Client: The target is glutaredoxin 1 from Pseudomonadota: MITVYTKDFCPFCVQAKKQLDTMGFEYKEINIEADAKTRNWLIEQGHRTMPQIYHNGKLLVEGGAQGLAKLTEDEIRTLTGEFDFDISMKL
The starting nanobody, numbered sequentially, is: QVQLVESGGGLVQAGGSLRLSCAASGFTSDHIIVAWYRQAPGKEREWVAAILWRIGYTKYADSVKGRFTISRDNAKNTVYLQMNSLKPEDTAVYYCYVRSSGNYWGQGTQVTVSA

Structure prediction before any mutation:
Amino acid sequence: MITVYTKDFCPFCVQAKKQLDTMGFEYKEINIEADAKTRNWLIEQGHRTMPQIYHNGKLLVEGGAQGLAKLTEDEIRTLTGEFDFDISMKL
Amino acid sequence: QVQLVESGGGLVQAGGSLRLSCAASGFTSDHIIVAWYRQAPGKEREWVAAILWRIGYTKYADSVKGRFTISRDNAKNTVYLQMNSLKPEDTAVYYCYVRSSGNYWGQGTQVTVSA
């Protein structure tokens, strides 16, 4: 499960969500403005900006929205373990 | 255009090591997935390992985790498969595969692991 950590009034957060929506990925959004525990956890991970994009508790990409923008759909599927490497059914 | 050339296969005793190379050329983008597959006699081709070229992220099949390492050398446009602690079950033809705008295969290199 992809998790997008966001804050209020965050154009890069909108960008990241739009990219995932356009590519057809499911994700949770967690807005840290009302969640001090999550905000503190992100600070402990060394993050100072939003968004941060995680998959199953691991950072998906460095660089937030800008880092995510550099990834193709195939690359994101590989990172999430959703890329089908069984090519015996492909030519 | 796109060309993939594997090398480094051979005969090795169990417990030994080999390093396979896949020289890749003709790609117009670095947003490629490079992988190794293998096919033993009488079996279907199976995935072994993958690397995302641009970012260096790697994945491995469970059967090779801890023994095999996939890596890249940007200067040489080459992907490597370091195979350690080899077993007779690793005997197969190893194929380099690239996913980009299409799917591209090398011709394969034979790896034989003797008991």
């Amino acid at each position: 499960m992809i998790t997008v950590y966001t804050k209020d009034f965050c154009p890069f957060c909108v960008q990241a969500k739009k990219q995932l929506d356009t590519m057809g990925f499911e994700y949770k959004e967690i807005n840290i403005e009302a969640d001090a525990k999550t905000r503190n956890w992100l600070i402990e991970q060394g993050h100072r900006t939003m968004p941060q994009i995680y998959h199953n508790g691991k950072l998906l990409v460095e660089g937030g929205a800008q880092g995510l923008a550099k990834l193709t759909e195939d690359e994101i599927r590989t990172l999430t373990g959703e890329f089908d490497f069984d090519i015996s059914m492909k030519l | 255009q796109v060309q993939l050339v594997e090398s480094g296969g051979g005969l090795v005793q169990a417990g030994g090591s080999l390093r396979l190379s896949c020289a890749a050329s003709g790609f117009t983008s670095d947003h490629i997935i490079v992988a190794w597959y293998r096919q033993a006699p009488g079996k279907e081709r199976e995935w072994v390992a993958a690397i995302l070229w641009r970012i260096g992220y790697t994945k491995y099949a469970d059967s090779v985790k801890g023994r095999f390492t996939i890596s890249r050398d940007n200067a040489k446009n080459t992907v490597y498969l370091q195979m350690n602690s080899l077993k007779p079950e690793d005997t197969a033809v190893y194929y380099c595969y690239v996913r980009s705008s299409g799917n591209y295969w090398g011709q394969g290199t034979q790896v034989t692991v003797s008991a």

Consultant: All structures and binding changes here are computed predictions, not measurements.

Client: What does changing the nanobody's leucine 52 to glycine, in CDR2, do?

Consultant: It brings a large predicted loss. Leu52 rests against the target's helical Glu75, Thr78 and Leu79, whereas the variant has no reliable pose. Glycine probably leaves that space empty and loosens the loop.

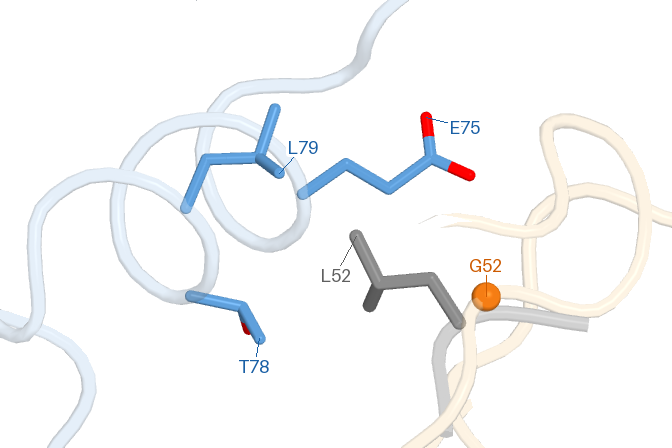
Leucine 52 to glycine, with the old side chain gray, the new residue orange, and the target's Glu75, Thr78 and Leu79 blue. Only one of the repeated predictions is pictured each time, with dashes for its possible hydrogen bonds; only those that persist from model to model count as bonds in the text.

Client: And aspartate 30 to leucine, in CDR1?

Consultant: Computed binding goes down. Asp30 only grazes the target's Glu75, yet the variant cannot be placed with confidence. So faint a contact does not explain the loss.

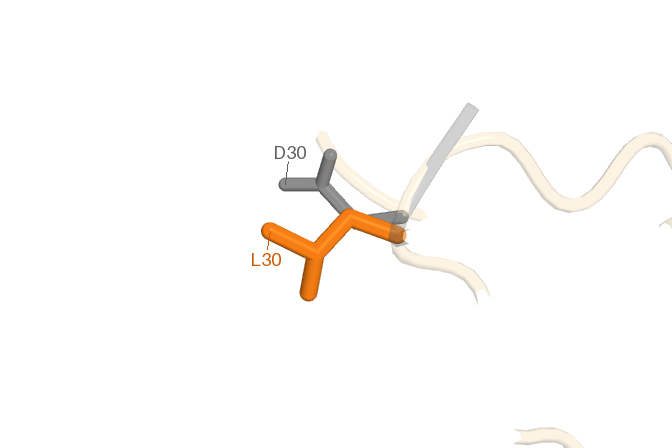
Aspartate 30 to leucine, with no target residue near enough to draw.

Client: What about tyrosine 97 to methionine with arginine 99 to glutamate, in CDR3?

Consultant: The pair is predicted to impair binding severely, leaving the pose uncertain. Tyr97 has no lasting contact, but Arg99 forms a salt bridge with the target's Asp74 and leans on its Phe83. Glutamate could repel Asp74, though either replacement may contribute.

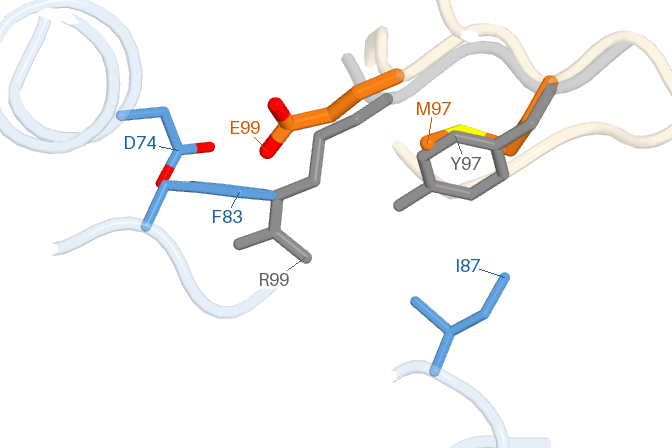
Tyrosine 97 to methionine and arginine 99 to glutamate, overlaid on the parent's pose near the target's Asp74, Phe83 and Ile87.

Client: How about leucine 52 to methionine with arginine 54 to glutamate, in CDR2?

Consultant: Computed binding is essentially unchanged, so the parent stays. Met52 keeps the target's Glu75 and Thr78 but trades Leu79 for Phe85. Arg54 touches the target's Lys70 and hydrogen-bonds to its backbone, while Glu54 lies against Glu75 instead. The pose shifts: the binder's Ile55 gains contacts, Ile33 loses some, and Tyr37 gives up its hydrogen bond to the target's Phe85 backbone. These changes may cancel out.

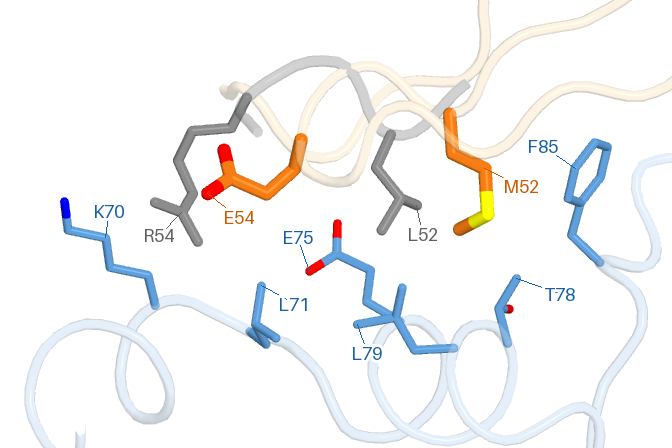
Leucine 52 to methionine and arginine 54 to glutamate, near the target's Lys70, Glu75, Thr78, Leu79 and Phe85.

Client: And leucine 52 to tyrosine?

Consultant: Computed binding falls sharply, and no convincing pose emerges. The rigid ring is probably too bulky for leucine's place against the target's Glu75, Thr78 and Leu79.

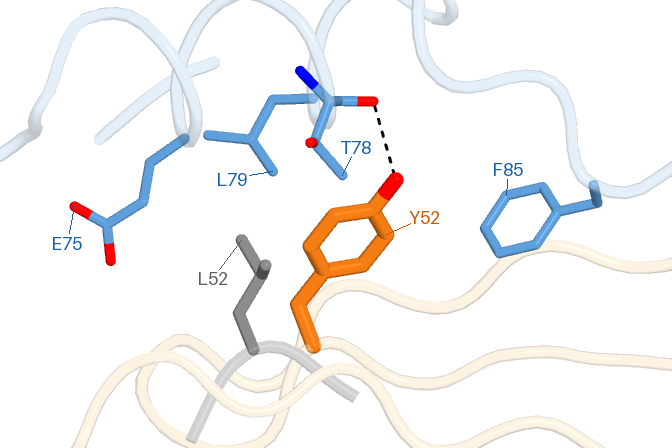
Leucine 52 to tyrosine, near the target's Glu75, Thr78, Leu79 and Phe85.

Client: What follows from isoleucine 33 to tryptophan, in CDR1, with leucine 52 to asparagine?

Consultant: A large predicted loss, with no dependable pose. Ile33 fits against the target's Asp74, Phe83 and Phe85, where tryptophan may be too big. Asparagine would put a polar group into Leu52's largely hydrophobic contact. Their effects cannot be separated.

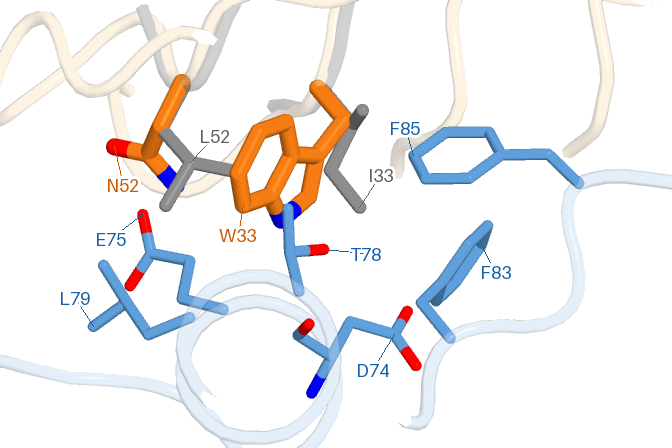
Isoleucine 33 to tryptophan and leucine 52 to asparagine, overlaid on the parent's pose near the target's Asp74, Glu75, Thr78, Leu79, Phe83 and Phe85.

Client: What about isoleucine 55 to serine, in CDR2?

Consultant: That is predicted to impair binding. Ile55 covers the target's Leu79, and the variant lacks a settled pose. Serine is presumably too small and polar to do the same job.

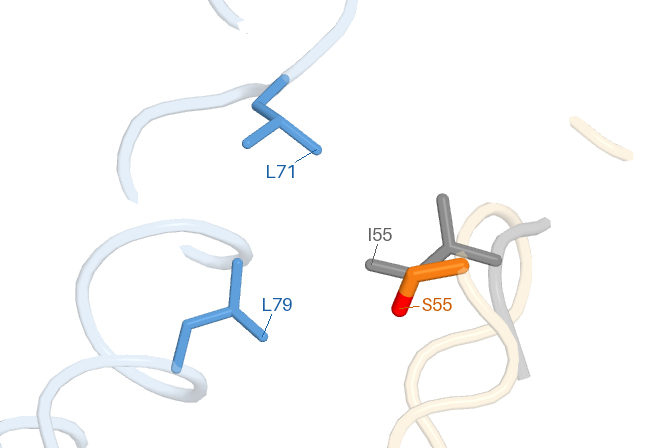
Isoleucine 55 to serine, overlaid on the parent's pose near the target's Leu71 and Leu79.

Client: And tyrosine 97 to leucine?

Consultant: Computed binding drops, and the pose becomes doubtful. Tyr97 makes no persistent target contact in this parent, so the contacts offer no explanation.

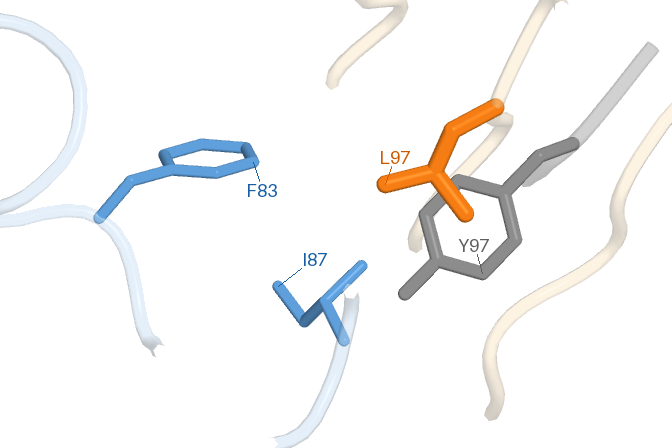
Tyrosine 97 to leucine, near the target's Phe83 and Ile87.

Client: What does arginine 99 to histidine do?

Consultant: It gives a predicted gain and becomes the parent. His99 swaps the salt bridge to the target's Asp74 for a hydrogen bond and packing, and still touches Phe83. Arginine's positive charge sits near the target's Lys90, so a mostly neutral histidine probably relieves repulsion. The binder's framework Trp105 now reaches Lys90 too.

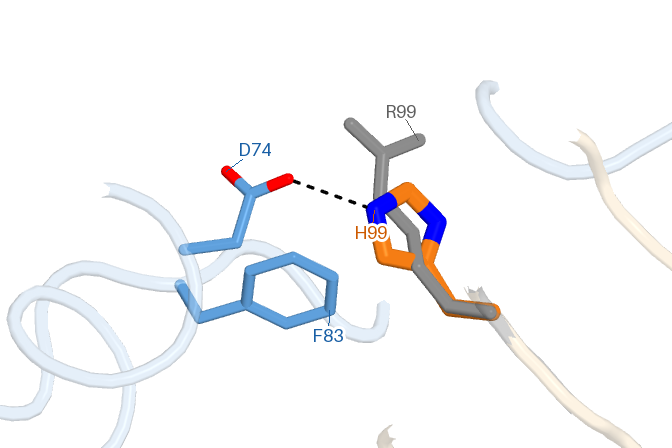
Arginine 99 to histidine, near the target's Asp74 and Phe83.

Client: How about histidine 31 to asparagine with isoleucine 32 to asparagine, in CDR1?

Consultant: Computed binding goes up, and both pass into the parent. Like histidine, Asn31 touches the target's Thr72 and Glu75 and hydrogen-bonds to Glu75, but it adds a hydrogen bond to the Lys70 backbone. The binder's Ile33 also gains contact with Glu75, which residue 32 only brushes before and after. The extra bond is a plausible cause, though neither replacement is tested alone.

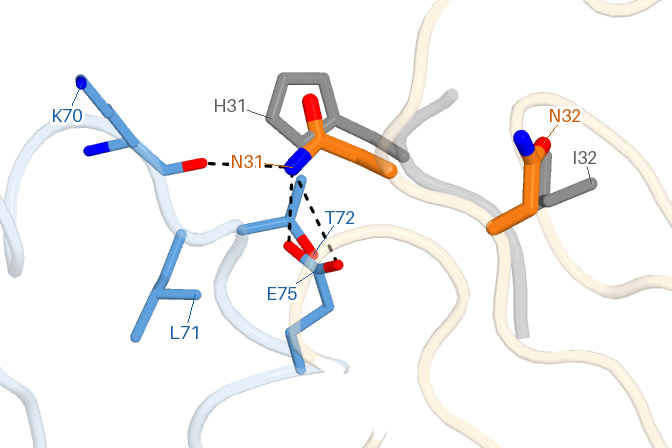
Histidine 31 and isoleucine 32 to asparagine, near the target's Lys70, Leu71, Thr72 and Glu75.

Client: And isoleucine 33 to lysine with histidine 99 to phenylalanine?

Consultant: The predicted loss is large, with no trustworthy pose. Lysine would bring a charge to where Ile33 meets the target's Phe83 and Phe85, albeit with Asp74 and Glu75 nearby. Phenylalanine cannot make His99's hydrogen bond to Asp74. Either could be responsible.

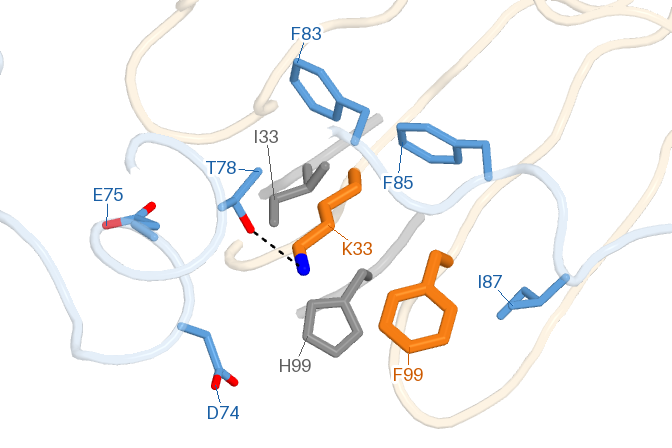
Isoleucine 33 to lysine and histidine 99 to phenylalanine, near the target's Asp74, Glu75, Thr78, Phe83, Phe85 and Ile87.

Client: What about asparagine 31 to leucine?

Consultant: Computed binding goes down steeply. Leu31 holds no steady contact, forfeiting the hydrogen bonds to the target's Glu75 and Lys70 backbone. The binder's Ile33, Lys59 and His99 also lose contacts, although Ile55 picks up the target's Leu71. This suggests that a polar residue 31 helps seat the wider interface.

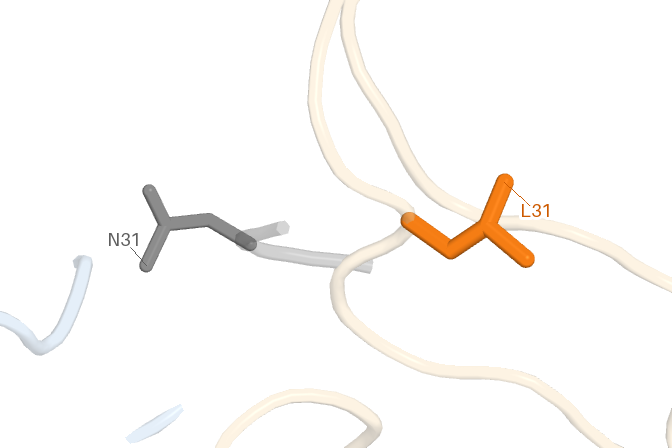
Asparagine 31 to leucine, with the parent overlaid on the new pose and no target residue near enough to draw.

Client: And tyrosine 57 to leucine, in CDR2, with tyrosine 97 to glutamate?

Consultant: Together they are predicted to impair binding greatly, and the pose is unresolved. Tyr57 lies on the target's Thr78 and Leu79, and in this parent Tyr97 meets its Lys90. Losing either broad ring may matter, even though glutamate could in principle attract that lysine.

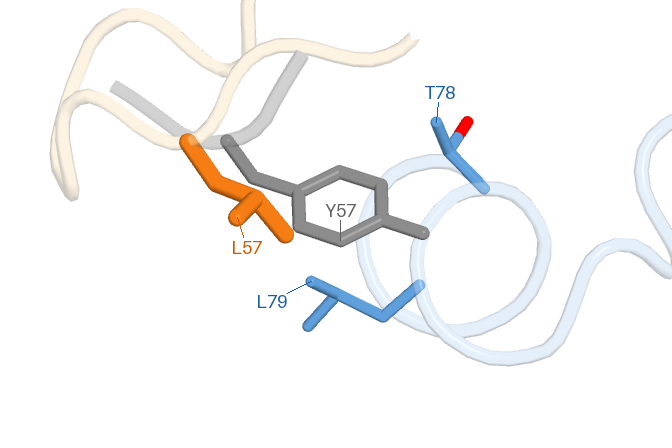
Tyrosine 57 to leucine, near the target's Thr78 and Leu79.

Client: What does arginine 54 to serine do?

Consultant: It is predicted to improve binding and is carried forward. Arg54 rests against the target's Lys70, whereas Ser54 hydrogen-bonds to its Glu75. That bond, or removing a positive charge beside lysine, may outweigh the contacts that framework Tyr37, Arg45 and Trp105 lose with the target's Ile87.

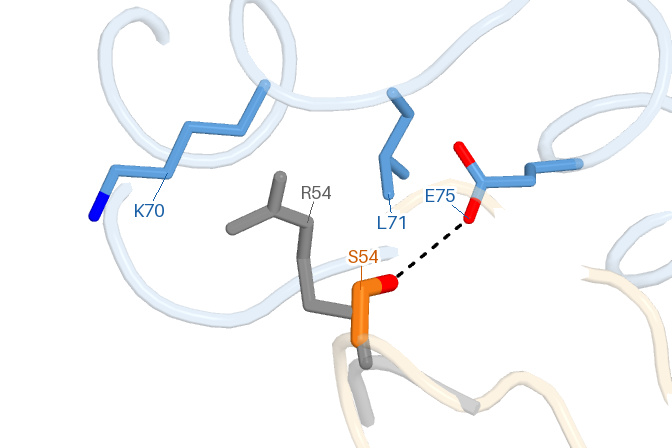
Arginine 54 to serine, near the target's Lys70, Leu71 and Glu75.

Client: And serine 54 to leucine with lysine 59 to isoleucine, in CDR2?

Consultant: Computed binding rises, making this variant the parent. Leu54 gives up the hydrogen bond to the target's Glu75 and packs against Lys70, without arginine's charge. Ile59 touches the target's Phe85 as lysine does, and is probably a better hydrophobic partner for the ring. The credit cannot be assigned to either alone.

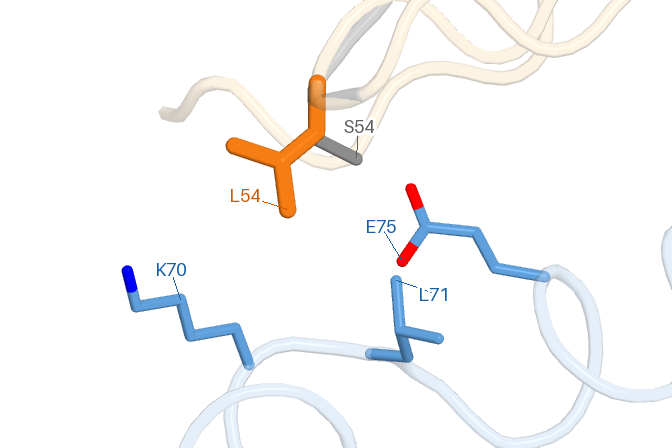
Serine 54 to leucine, near the target's Lys70, Leu71 and Glu75.

Client: How about leucine 52 to aspartate with leucine 54 to arginine?

Consultant: That gives a large predicted loss and no credible pose. Aspartate would replace Leu52's packing with a negative charge beside the target's Glu75, while arginine returns a positive one beside its Lys70. Earlier parents tolerate Arg54, so Asp52 is the likelier cause, though it is not isolated.

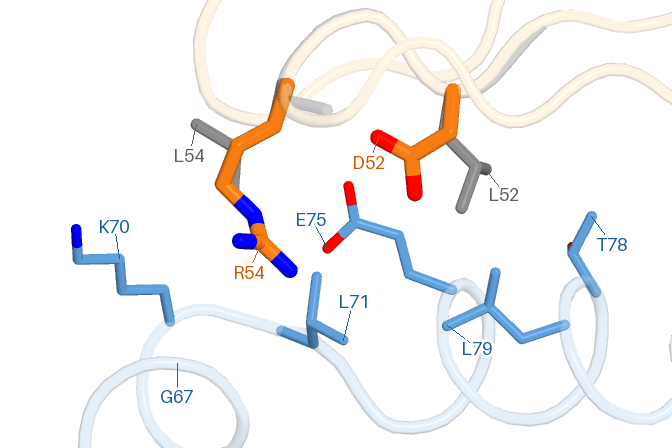
Leucine 52 to aspartate and leucine 54 to arginine, overlaid on the parent's pose near the target's Lys70, Glu75, Thr78 and Leu79.

Client: And alanine 50 to leucine, in CDR2, with leucine 54 to isoleucine?

Consultant: Computed binding declines. Ile54 keeps the contact with the target's Lys70, and Leu50 adds Thr78 to alanine's contact with Phe85. However, the binder's Ile33 loses Phe85 and its Tyr57 loses Thr78. Leu50 may crowd out those neighbors, though Ile54 could also contribute.

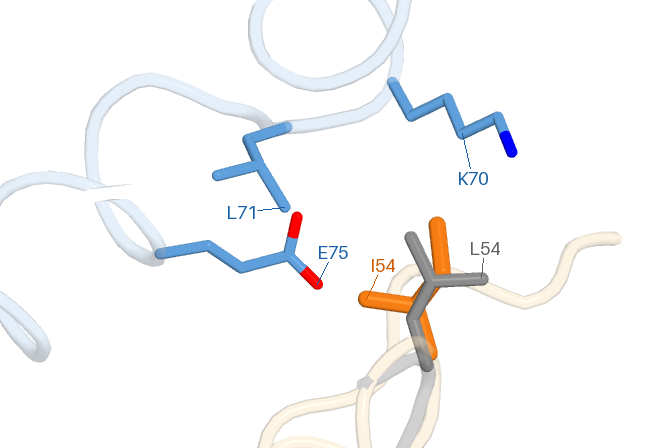
Leucine 54 to isoleucine, near the target's Lys70, Leu71 and Glu75.

Client: Which design is best overall?

Consultant: The parent carrying Asn31, Asn32, Leu54, Ile59 and His99. It shows a large predicted gain over the start, with a confidently modelled interface: QVQLVESGGGLVQAGGSLRLSCAASGFTSDNNIVAWYRQAPGKEREWVAAILWLIGYTIYADSVKGRFTISRDNAKNTVYLQMNSLKPEDTAVYYCYVHSSGNYWGQGTQVTVSA

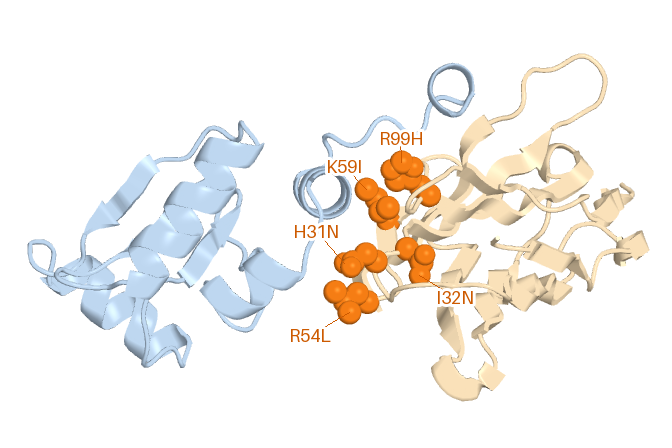
The final complex, with the target pale blue, the binder pale orange and side chains that differ from the start as orange spheres.

Client: What does this target want from a binder?

Consultant: The predictions favor well-fitted hydrophobic side chains flanked by hydrogen bonds. The target's helix at Glu75, Thr78 and Leu79 suits a medium, nonpolar residue 52, preferably leucine, alongside Ile55 and Tyr57. Its loop residue Phe85 is surrounded by the binder's Ile33, a small Ala50, Ile59, and framework Trp47 and Tyr37, which also hydrogen-bonds to its backbone. Further along, the binder's Tyr97 and Trp105 meet the target's Lys90.

For polar contacts, they favor Asn31 bonding to the target's Glu75 and Lys70 backbone, and His99 bonding to its Asp74. An uncharged residue 54 does well beside the target's Lys70.

They disfavor glycine or tyrosine at binder position 52, leucine at 30, 31 or 97, serine at 55, and arginine near the target's lysines. On the weaker evidence of paired replacements, they also discourage bulk at 33 or 50, charge at 33, polar residues at 52, and glutamate or phenylalanine at 99.